# Minibinder substitutions against a putative pre-16S rRNA nuclease

The target was a putative pre-16S rRNA nuclease from Planctomycetota.

Target sequence: MIILAVDYGLKRTGLAVCDRDEIICSPLEVVQQKDDGLAEKIAQTAQDYKAEALVFGLPYNMDGTEGKQAKKVRSFAEKAGKIAGLEVFFQDERLTSEFASDMLRPAELTRKKKKKRLDAVAAAAILKAFTEKRKLENS

Starting binder sequence: SDPEDEEDARIYARFNALQMKEYAKKLKREDPEKYRRLFGDEDDDDEIFEKYFRRYLEIYRRFFRQ

Computed backbone of the complex, before any changes:
Amino acid sequence: MIILAVDYGLKRTGLAVCDRDEIICSPLEVVQQKDDGLAEKIAQTAQDYKAEALVFGLPYNMDGTEGKQAKKVRSFAEKAGKIAGLEVFFQDERLTSEFASDMLRPAELTRKKKKKRLDAVAAAAILKAFTEKRKLENS
Amino acid sequence: SDPEDEEDARIYARFNALQMKEYAKKLKREDPEKYRRLFGDEDDDDEIFEKYFRRYLEIYRRFFRQ
């Protein structure tokens, strides 16, 4: 299934997409649009890549409960799913695969210059964790 | 700006190439016939990584330039 992953953030939102066979989870881009235009951008991107579902990362609290940000993500994901006409799934952001964690480990160079592209890698890590879980549960 | 786009393109391309290498390792072990169809019988892990790194790097370079 082609899936578009969304790492919904306050300032920036990272996007990633996988192939139909869920083998490669590719970083796409970072979007700085506000909520009014962001859902439409997500829907258009899903159409462009022929995505069949959306997955959003959920930022759980340290104790495993949902805070205000997780509730905002759920509310926004429902809106984006309706506009796109796609089913919405959620991935616990604490369950990042070991491979994706190694790629997300902070570099020591310049933190400001890395933020824009690393948000897309974070979305790809969410998608990788989600697709790996699907493979274990299905086939 | 441009040097940072190149560094980011390399990070994204590496991320994708490592995934392809991991997939190839698994497929070689679990489905050798499919491995041969997709990667051929000449490629090793380093050749697979380098091949896909170059391909993804070109894709991301174009993507960042638009």

All structures and binding outcomes here were computed predictions, and none was measured.

1. The candidate p.Tyr23Phe + p.Phe63Tyr + p.Phe64Tyr was predicted to destabilize the complex relative to the starting binder. Phe23 still lay against target Ile23, and Tyr63 traded contact with target Leu28 and Glu29 for a hydrogen bond to Glu29 and contact with Tyr49. Tyr64 left target Arg117 and only grazed Leu28. Helix 1 of the binder also lost packing against target Phe99 and Ala120, which may have outweighed the new bond.

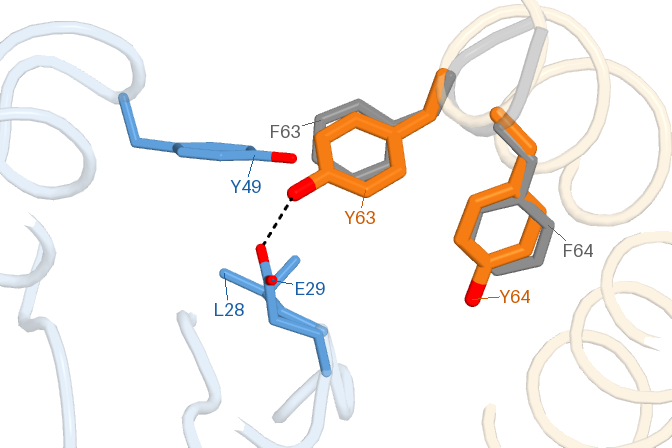
p.Phe63Tyr and p.Phe64Tyr near target Leu28, Glu29 and Tyr49, with the old binder laid onto the new pose (old side chains gray, new ones orange, target residues blue). The close-ups each come from a single predicted structure, whose polar contacts are dashed; the description keeps to bonds found in a majority of the models.

2. Predicted affinity fell with p.Asp8Glu + p.Ile11Leu. Binder Asp8 had formed a salt bridge with target Arg117, but in a different pose the longer Glu8 met target Thr110 instead. Leu11 lay against target Pro106 and Leu109, whereas Ile11 had only brushed Met103. Keeping the negative charge was not enough to keep the interaction.

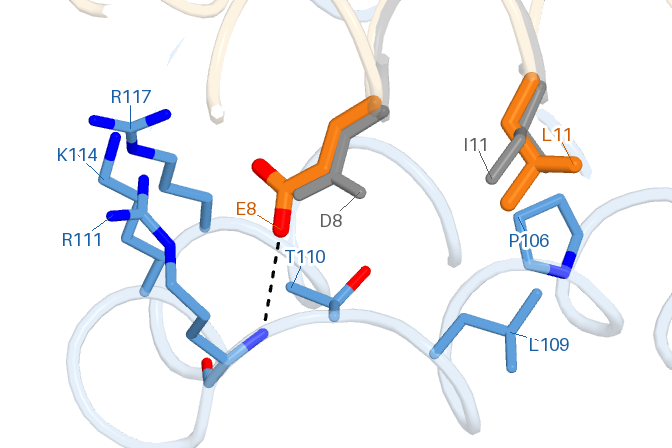
p.Asp8Glu and p.Ile11Leu near target Pro106, Leu109, Thr110 and Arg117, with the old binder laid onto the new pose.

3. The predicted effect of p.Gln19Glu + p.Phe64Met was strongly negative. Binder Gln19 had touched target Ile24, Cys25 and Phe99 and hydrogen-bonded to the Cys25 backbone, while Phe64 had rested on target Arg117. The candidate could not be placed reliably. Glutamate lacks glutamine's amide donor and would bring charge into a rather nonpolar spot, a possible cause that was not tested alone.

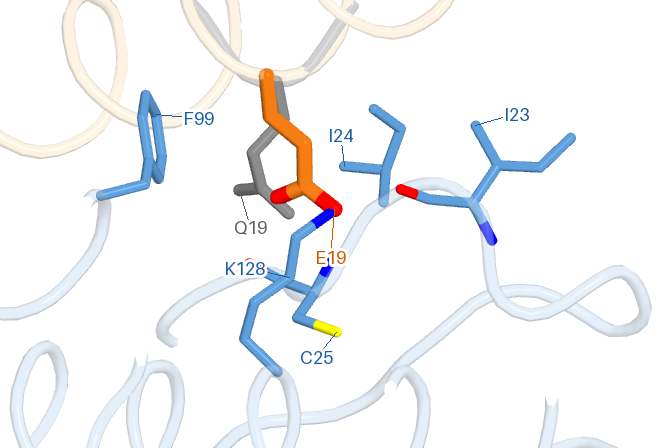
p.Gln19Glu near target Ile24, Cys25 and Phe99, with the variant laid onto the earlier design's pose.

4. Computed binding went down sharply with p.Leu18Tyr + p.Tyr60Val, and the binding position became uncertain. Binder Leu18 had covered target Phe99 and Met103, and Tyr60 had both touched target Pro27 and hydrogen-bonded to its backbone. Valine's side chain cannot make that bond, and tyrosine at 18 may have fitted less well.

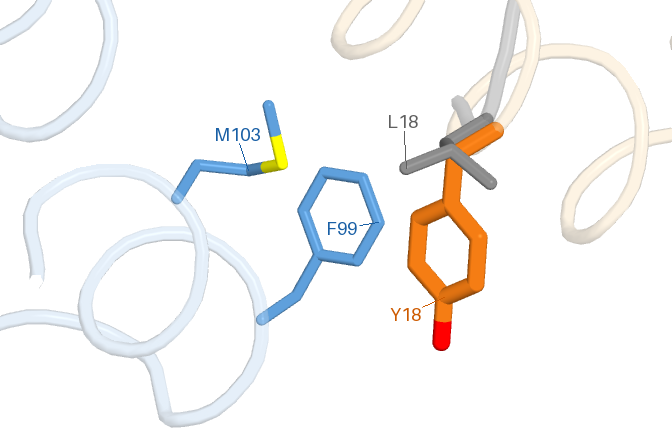
p.Leu18Tyr near target Phe99 and Met103, with the variant laid onto the earlier design's pose.

5. The pair p.Asn16Lys + p.Phe64Gln was expected to reduce affinity greatly. Binder Asn16 had fitted against target Ile24 and Ser26, hydrogen-bonding to the serine, and Phe64 had met target Arg117. No dependable binding arrangement emerged. A long, charged lysine plausibly suited the asparagine's site poorly, though the lost ring at 64 could also have mattered.

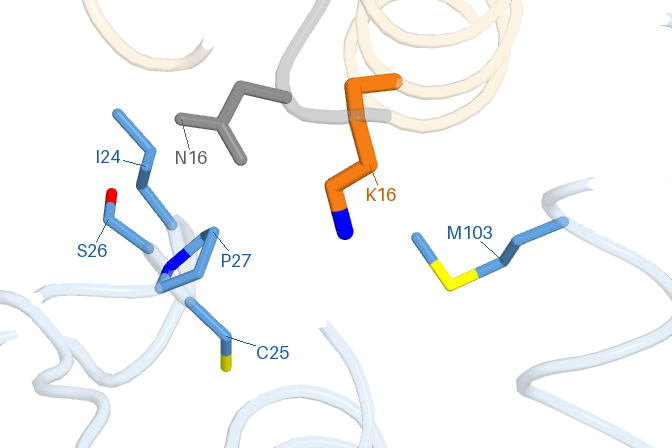
p.Asn16Lys near target Ile24, Cys25, Ser26 and Pro27.

6. With p.Leu18Asp + p.Tyr23His + p.Phe63Ala, predicted affinity fell steeply. The pose shifted, and Asp18 kept none of leucine's contact with target Phe99 and Met103. His23 still met target Ile23, but Ala63 scarcely reached target Pro27 and Leu28, and binder Tyr12 lost target Ala120. The loss of hydrophobic coverage was a likely contributor.

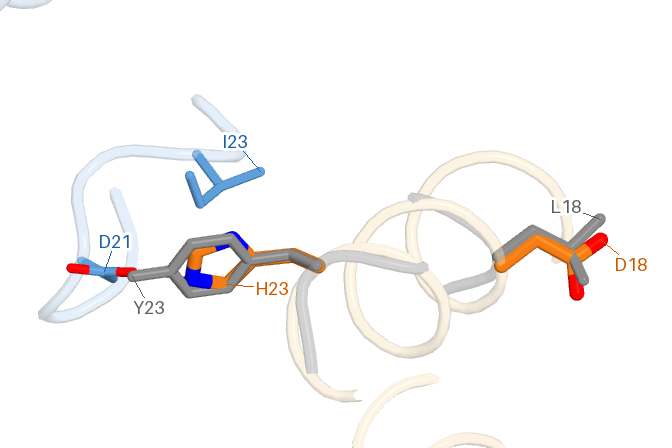
p.Tyr23His and p.Leu18Asp with target Asp21 and Ile23, the old binder laid onto the new pose.

7. The candidate p.Asp45Pro + p.Arg55Ile + p.Phe63Met was predicted to stabilize the complex and became the running best. Binder positions 45 and 55, in helix 3, had no lasting contact with the target before or after. Met63 only skimmed target Leu28 and Tyr49, where Phe63 had lain against Leu28 and Glu29. The contacts did not explain the gain.

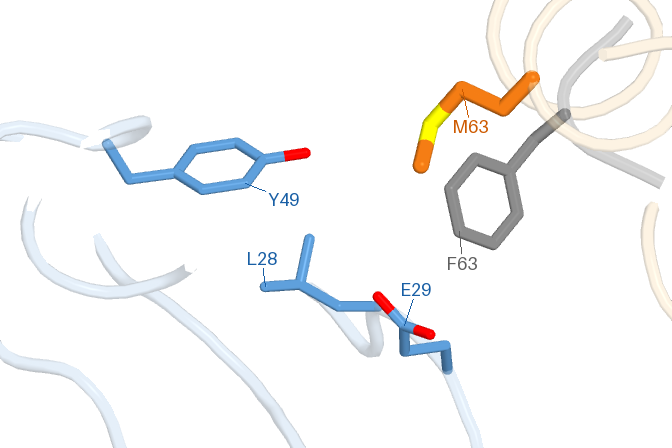
p.Phe63Met near target Leu28, Glu29 and Tyr49.

8. For p.Asp5Gln + p.Tyr56Arg, the predicted effect was negative. Neutral Gln5 lost the aspartate's salt bridge to target Arg117, and position 56 swapped a faint contact with target Ile24 for one with Ser26. Binder Glu4 reached Arg117, but binder Tyr12, Arg14 and Phe15 lost packing against target Arg117, Met103 and Phe99, respectively, suggesting a looser helix 1.

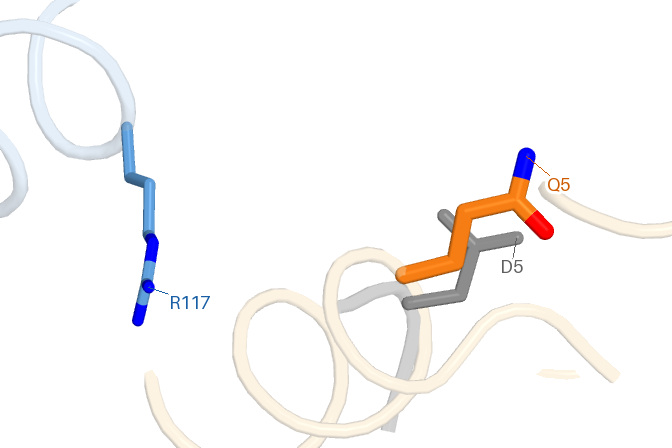
p.Asp5Gln beside target Arg117.

9. Computed binding went up with p.Pro3Glu + p.Asp8Thr, and both substitutions were carried forward. Binder Thr8 stayed against target Arg117, with a hydrogen bond in place of the salt bridge, so a charge at 8 appeared dispensable. Position 3 remained off the interface, although glutamate near a helix's start can favor the helix itself. Either change could have helped.

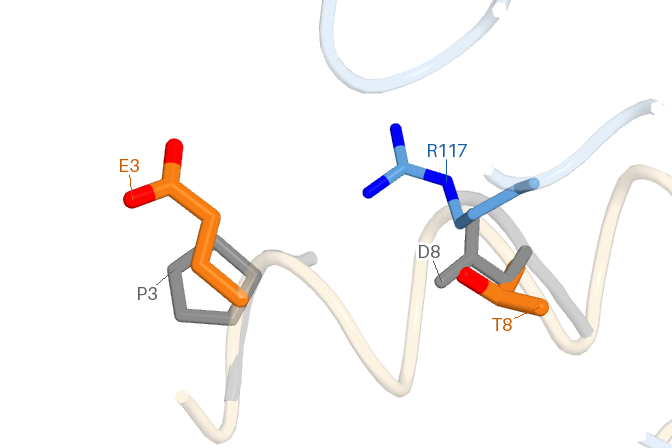
p.Asp8Thr and p.Pro3Glu with target Arg117.

10. The combination p.Asn16Thr + p.Glu22Trp was predicted to destabilize the complex. Thr16 lost the hydrogen bond to target Ser26 and made only glancing contact with Ile24, Ser26 and Pro27. Trp22 touched just target Phe99, as Glu22 had. The shorter, branched threonine probably could not stand in for asparagine's amide.

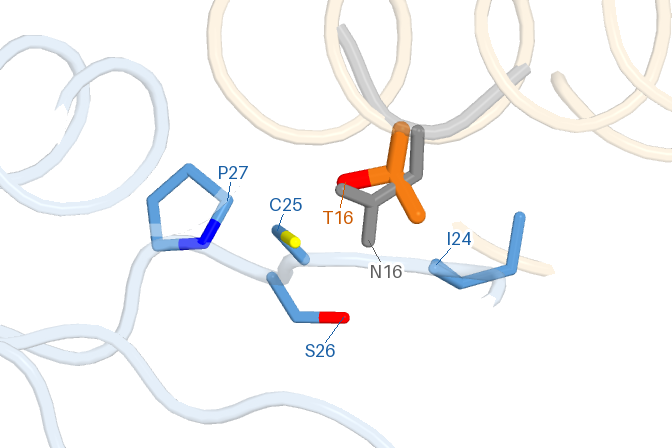
p.Asn16Thr near target Ile24, Cys25, Ser26 and Pro27.

11. Predicted affinity rose with p.Arg14Lys + p.Glu22Trp, giving a new running best. Here Trp22 spread beyond target Phe99 to Glu98, Asp102, Met103, Lys128 and Glu132, and hydrogen-bonded to Asp102. Lys14 gave up arginine's salt bridge with target Glu108 and sat near the like-charged Arg105.

Elsewhere, binder Glu7 gained a salt bridge to target Lys115, Ile11 met target Arg117, and Lys21 met target Met103. Binder Thr8 lost its hydrogen bond, and Phe15 and Leu18 left Met103. The broad indole contact plausibly helped, but it had not formed in candidate 10, so it seemed to depend on the surrounding residues.

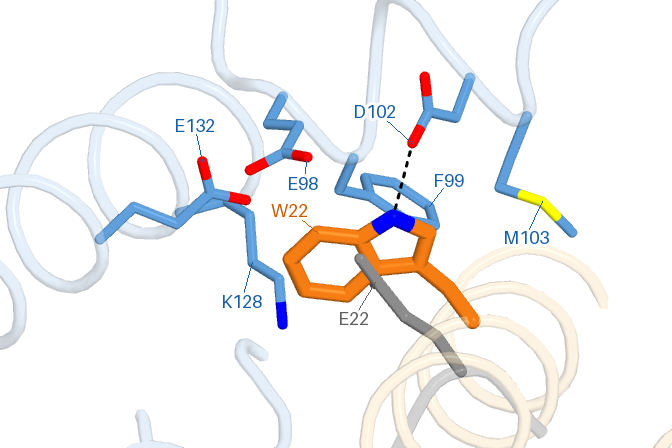
p.Glu22Trp among target Glu98, Phe99, Asp102, Met103, Lys128 and Glu132.

12. The substitutions p.Leu18Asp + p.Tyr56Arg were expected to reduce affinity. Asp18 still touched target Phe99, but put a carboxylate where a hydrophobic side chain had been. Arg56 gave up tyrosine's contact with target Ile24 and just brushed Ser26. Binder Tyr60 gained packing with target Pro27, while Trp22 lost target Lys128 and Glu132. Both changes placed charge at nonpolar contacts, a likely cost.

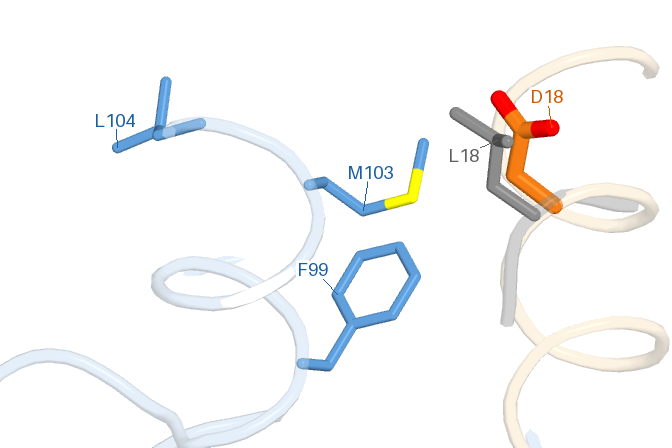
p.Leu18Asp near target Phe99, Met103 and Leu104.

13. Computed binding went down with p.Trp22Glu + p.Met63Arg. Glu22 kept only target Phe99 from tryptophan's broad patch, and Arg63 stayed peripheral, as methionine had been. Binder Glu4 and Thr8 gained polar bonds to target Arg117 and Phe15 regained Met103, but Glu7 lost its bridge to target Lys115 and Lys21 left Met103. This supported a role for Trp22 without isolating it.

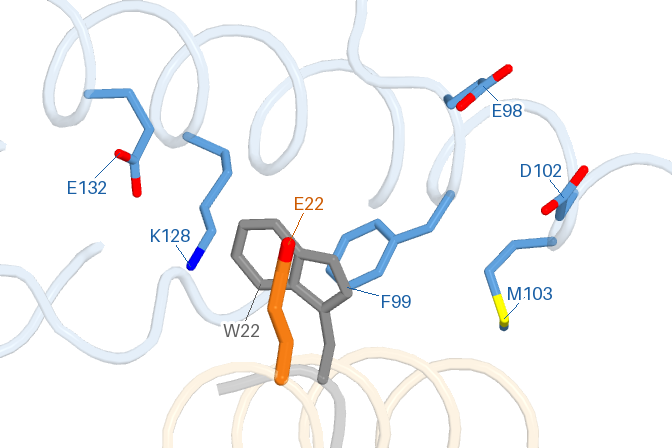
p.Trp22Glu among target Glu98, Phe99, Asp102, Met103, Lys128 and Glu132.

14. The predicted effect of p.Ile11Asn + p.Leu18Tyr was negative. Position 11 moved from target Arg117 to Leu109, and position 18 from target Phe99 to Met103 and Pro106. Binder Phe15 and Gln19 gained Met103, but Phe15 lost Phe99 and Glu7 lost its salt bridge to Arg117. Helix 1 seemed to have traded away more useful contacts than it gained.

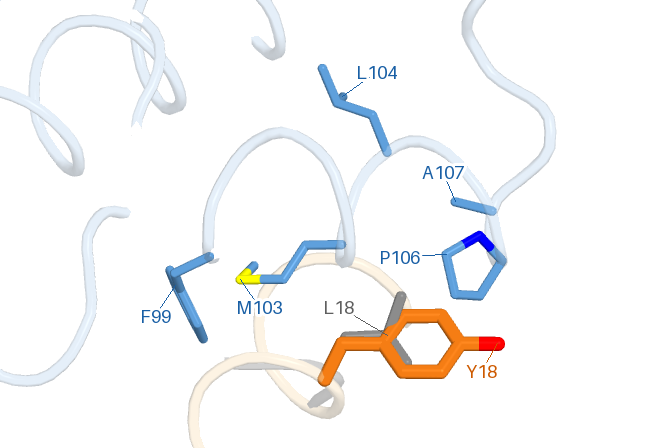
p.Leu18Tyr near target Phe99, Met103 and Pro106.

15. Predicted affinity fell for p.Leu18Gln + p.Lys21Asn + p.Tyr23Val. Gln18 touched target Met103 as well as Phe99, and Val23 kept target Ile23, but the shorter Asn21 no longer reached Met103. Binder Trp22 also lost Met103, and Gln19 lost a hydrogen bond to target Lys128. Glutamine's polar tip may have been a poor substitute for that nonpolar coverage.

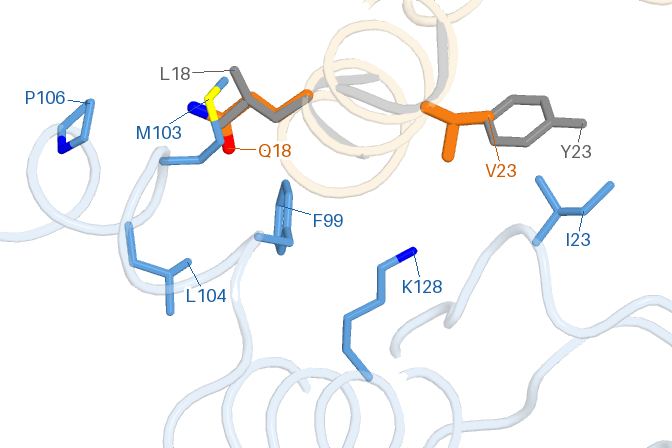
p.Leu18Gln and p.Tyr23Val near target Ile23, Phe99 and Met103.

16. The candidate p.Glu7Ala + p.Phe15Leu + p.Lys21Val was predicted to destabilize the complex. Ala7 lost the salt bridges to target Lys115 and Arg117, and Val21 lost target Met103. Binder Phe15 had spanned target Pro27, Phe99, Val121 and Ala124, whereas the smaller Leu15 met only Met103 and Val121, probably underfilling the site. Binder Leu18 left Phe99 and Trp22 lost its bond to target Asp102, although Tyr60 gained packing with Pro27.

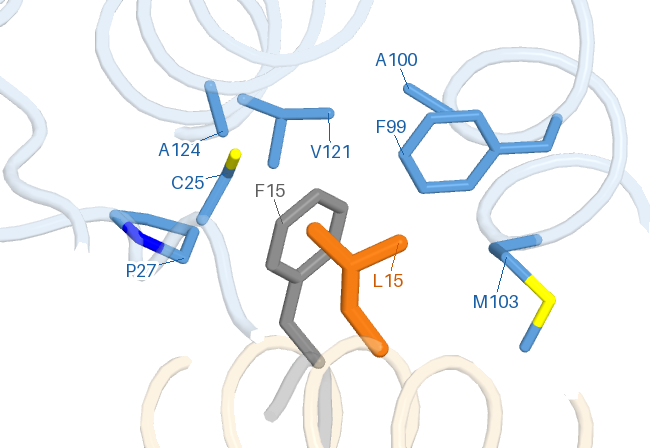
p.Phe15Leu among target Pro27, Phe99, Met103, Val121 and Ala124.

17. Computed binding went down sharply with p.Thr8Asn + p.Leu18Arg, despite new hydrogen bonds. Asn8 bonded to target Arg117, which Thr8 had simply touched, and Arg18 left target Phe99 to meet Met103 and bond to the Asp102 backbone. Binder Glu7 lost its bridge to target Lys115, and Tyr12 its bond to the Arg117 backbone. These losses may have outweighed the gains, which included new packing by binder Ile11, Phe15 and Tyr60.

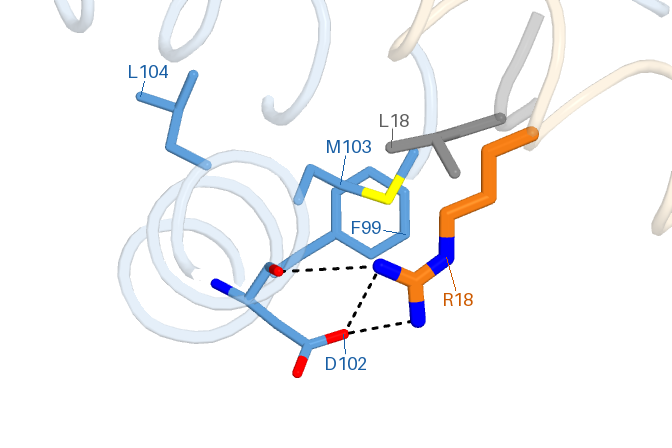
p.Leu18Arg near target Phe99, Asp102, Met103 and Leu104.

18. The set p.Phe15Tyr + p.Met20Tyr + p.Tyr60Thr was expected to reduce affinity greatly. Tyr15 kept phenylalanine's partners and Tyr20 kept target Ile24, but the short Thr60 lost the hydrogen bond to the target Pro27 backbone. Binder Met63 gained target Leu28, while Ile11 lost Arg117 and Trp22 lost Glu132. The missing bond, or a hydroxyl in the hydrophobic site at 15, could have been responsible.

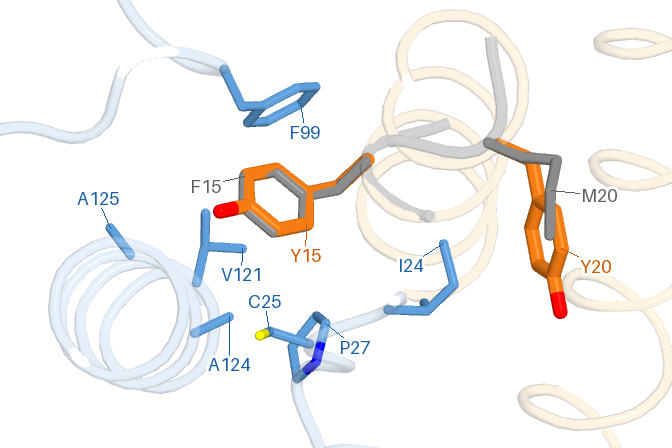
p.Phe15Tyr and p.Met20Tyr near target Ile24, Pro27, Phe99, Val121 and Ala124.

Candidate 11 was the best overall, with a confidently modelled interface and far higher predicted affinity than the starting binder. It carried p.Pro3Glu + p.Asp8Thr + p.Arg14Lys + p.Glu22Trp + p.Asp45Pro + p.Arg55Ile + p.Phe63Met.

Final binder sequence: SDEEDEETARIYAKFNALQMKWYAKKLKREDPEKYRRLFGDEDDPDEIFEKYFRIYLEIYRRMFRQ

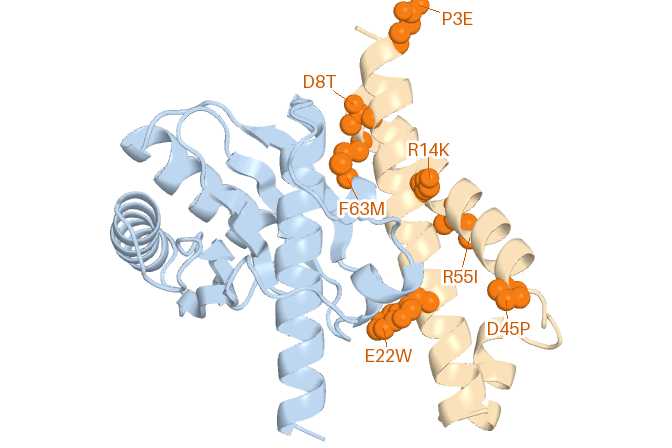
The final complex, with the target pale blue, the binder pale orange and side chains that differ from the start as orange spheres.

Because substitutions always came in groups, the preferences at individual positions remained inferences. The predictions favored a binder whose helix 1 laid hydrophobic side chains across target Pro27, Phe99, Ala120, Val121 and Ala124: aromatic Tyr12 and Phe15, with Leu18 at Phe99. They also favored a large indole at 22 that reached target Asp102 and its neighbors, with binder Lys21 against target Met103.

Along the target's Ile23 to Pro27 stretch, the favored binder had neutral amides at 16 and 19, bonding to Ser26 and the Cys25 backbone. Its Met20, Tyr23 and Tyr56 covered the two target isoleucines, and the long Tyr60 reached the Pro27 backbone. At target Lys115 and Arg117, the predictions favored an acidic binder Glu7, supported by Thr8 and Ile11.

The changes to avoid, on these predictions, were polar, charged or bulkier replacements for binder Leu18, loss of the amide at 16 or 19, a smaller or more polar residue at 15, arginine at 56 and a short side chain at 60. New hydrogen bonds did not rescue candidates that gave up established contacts elsewhere.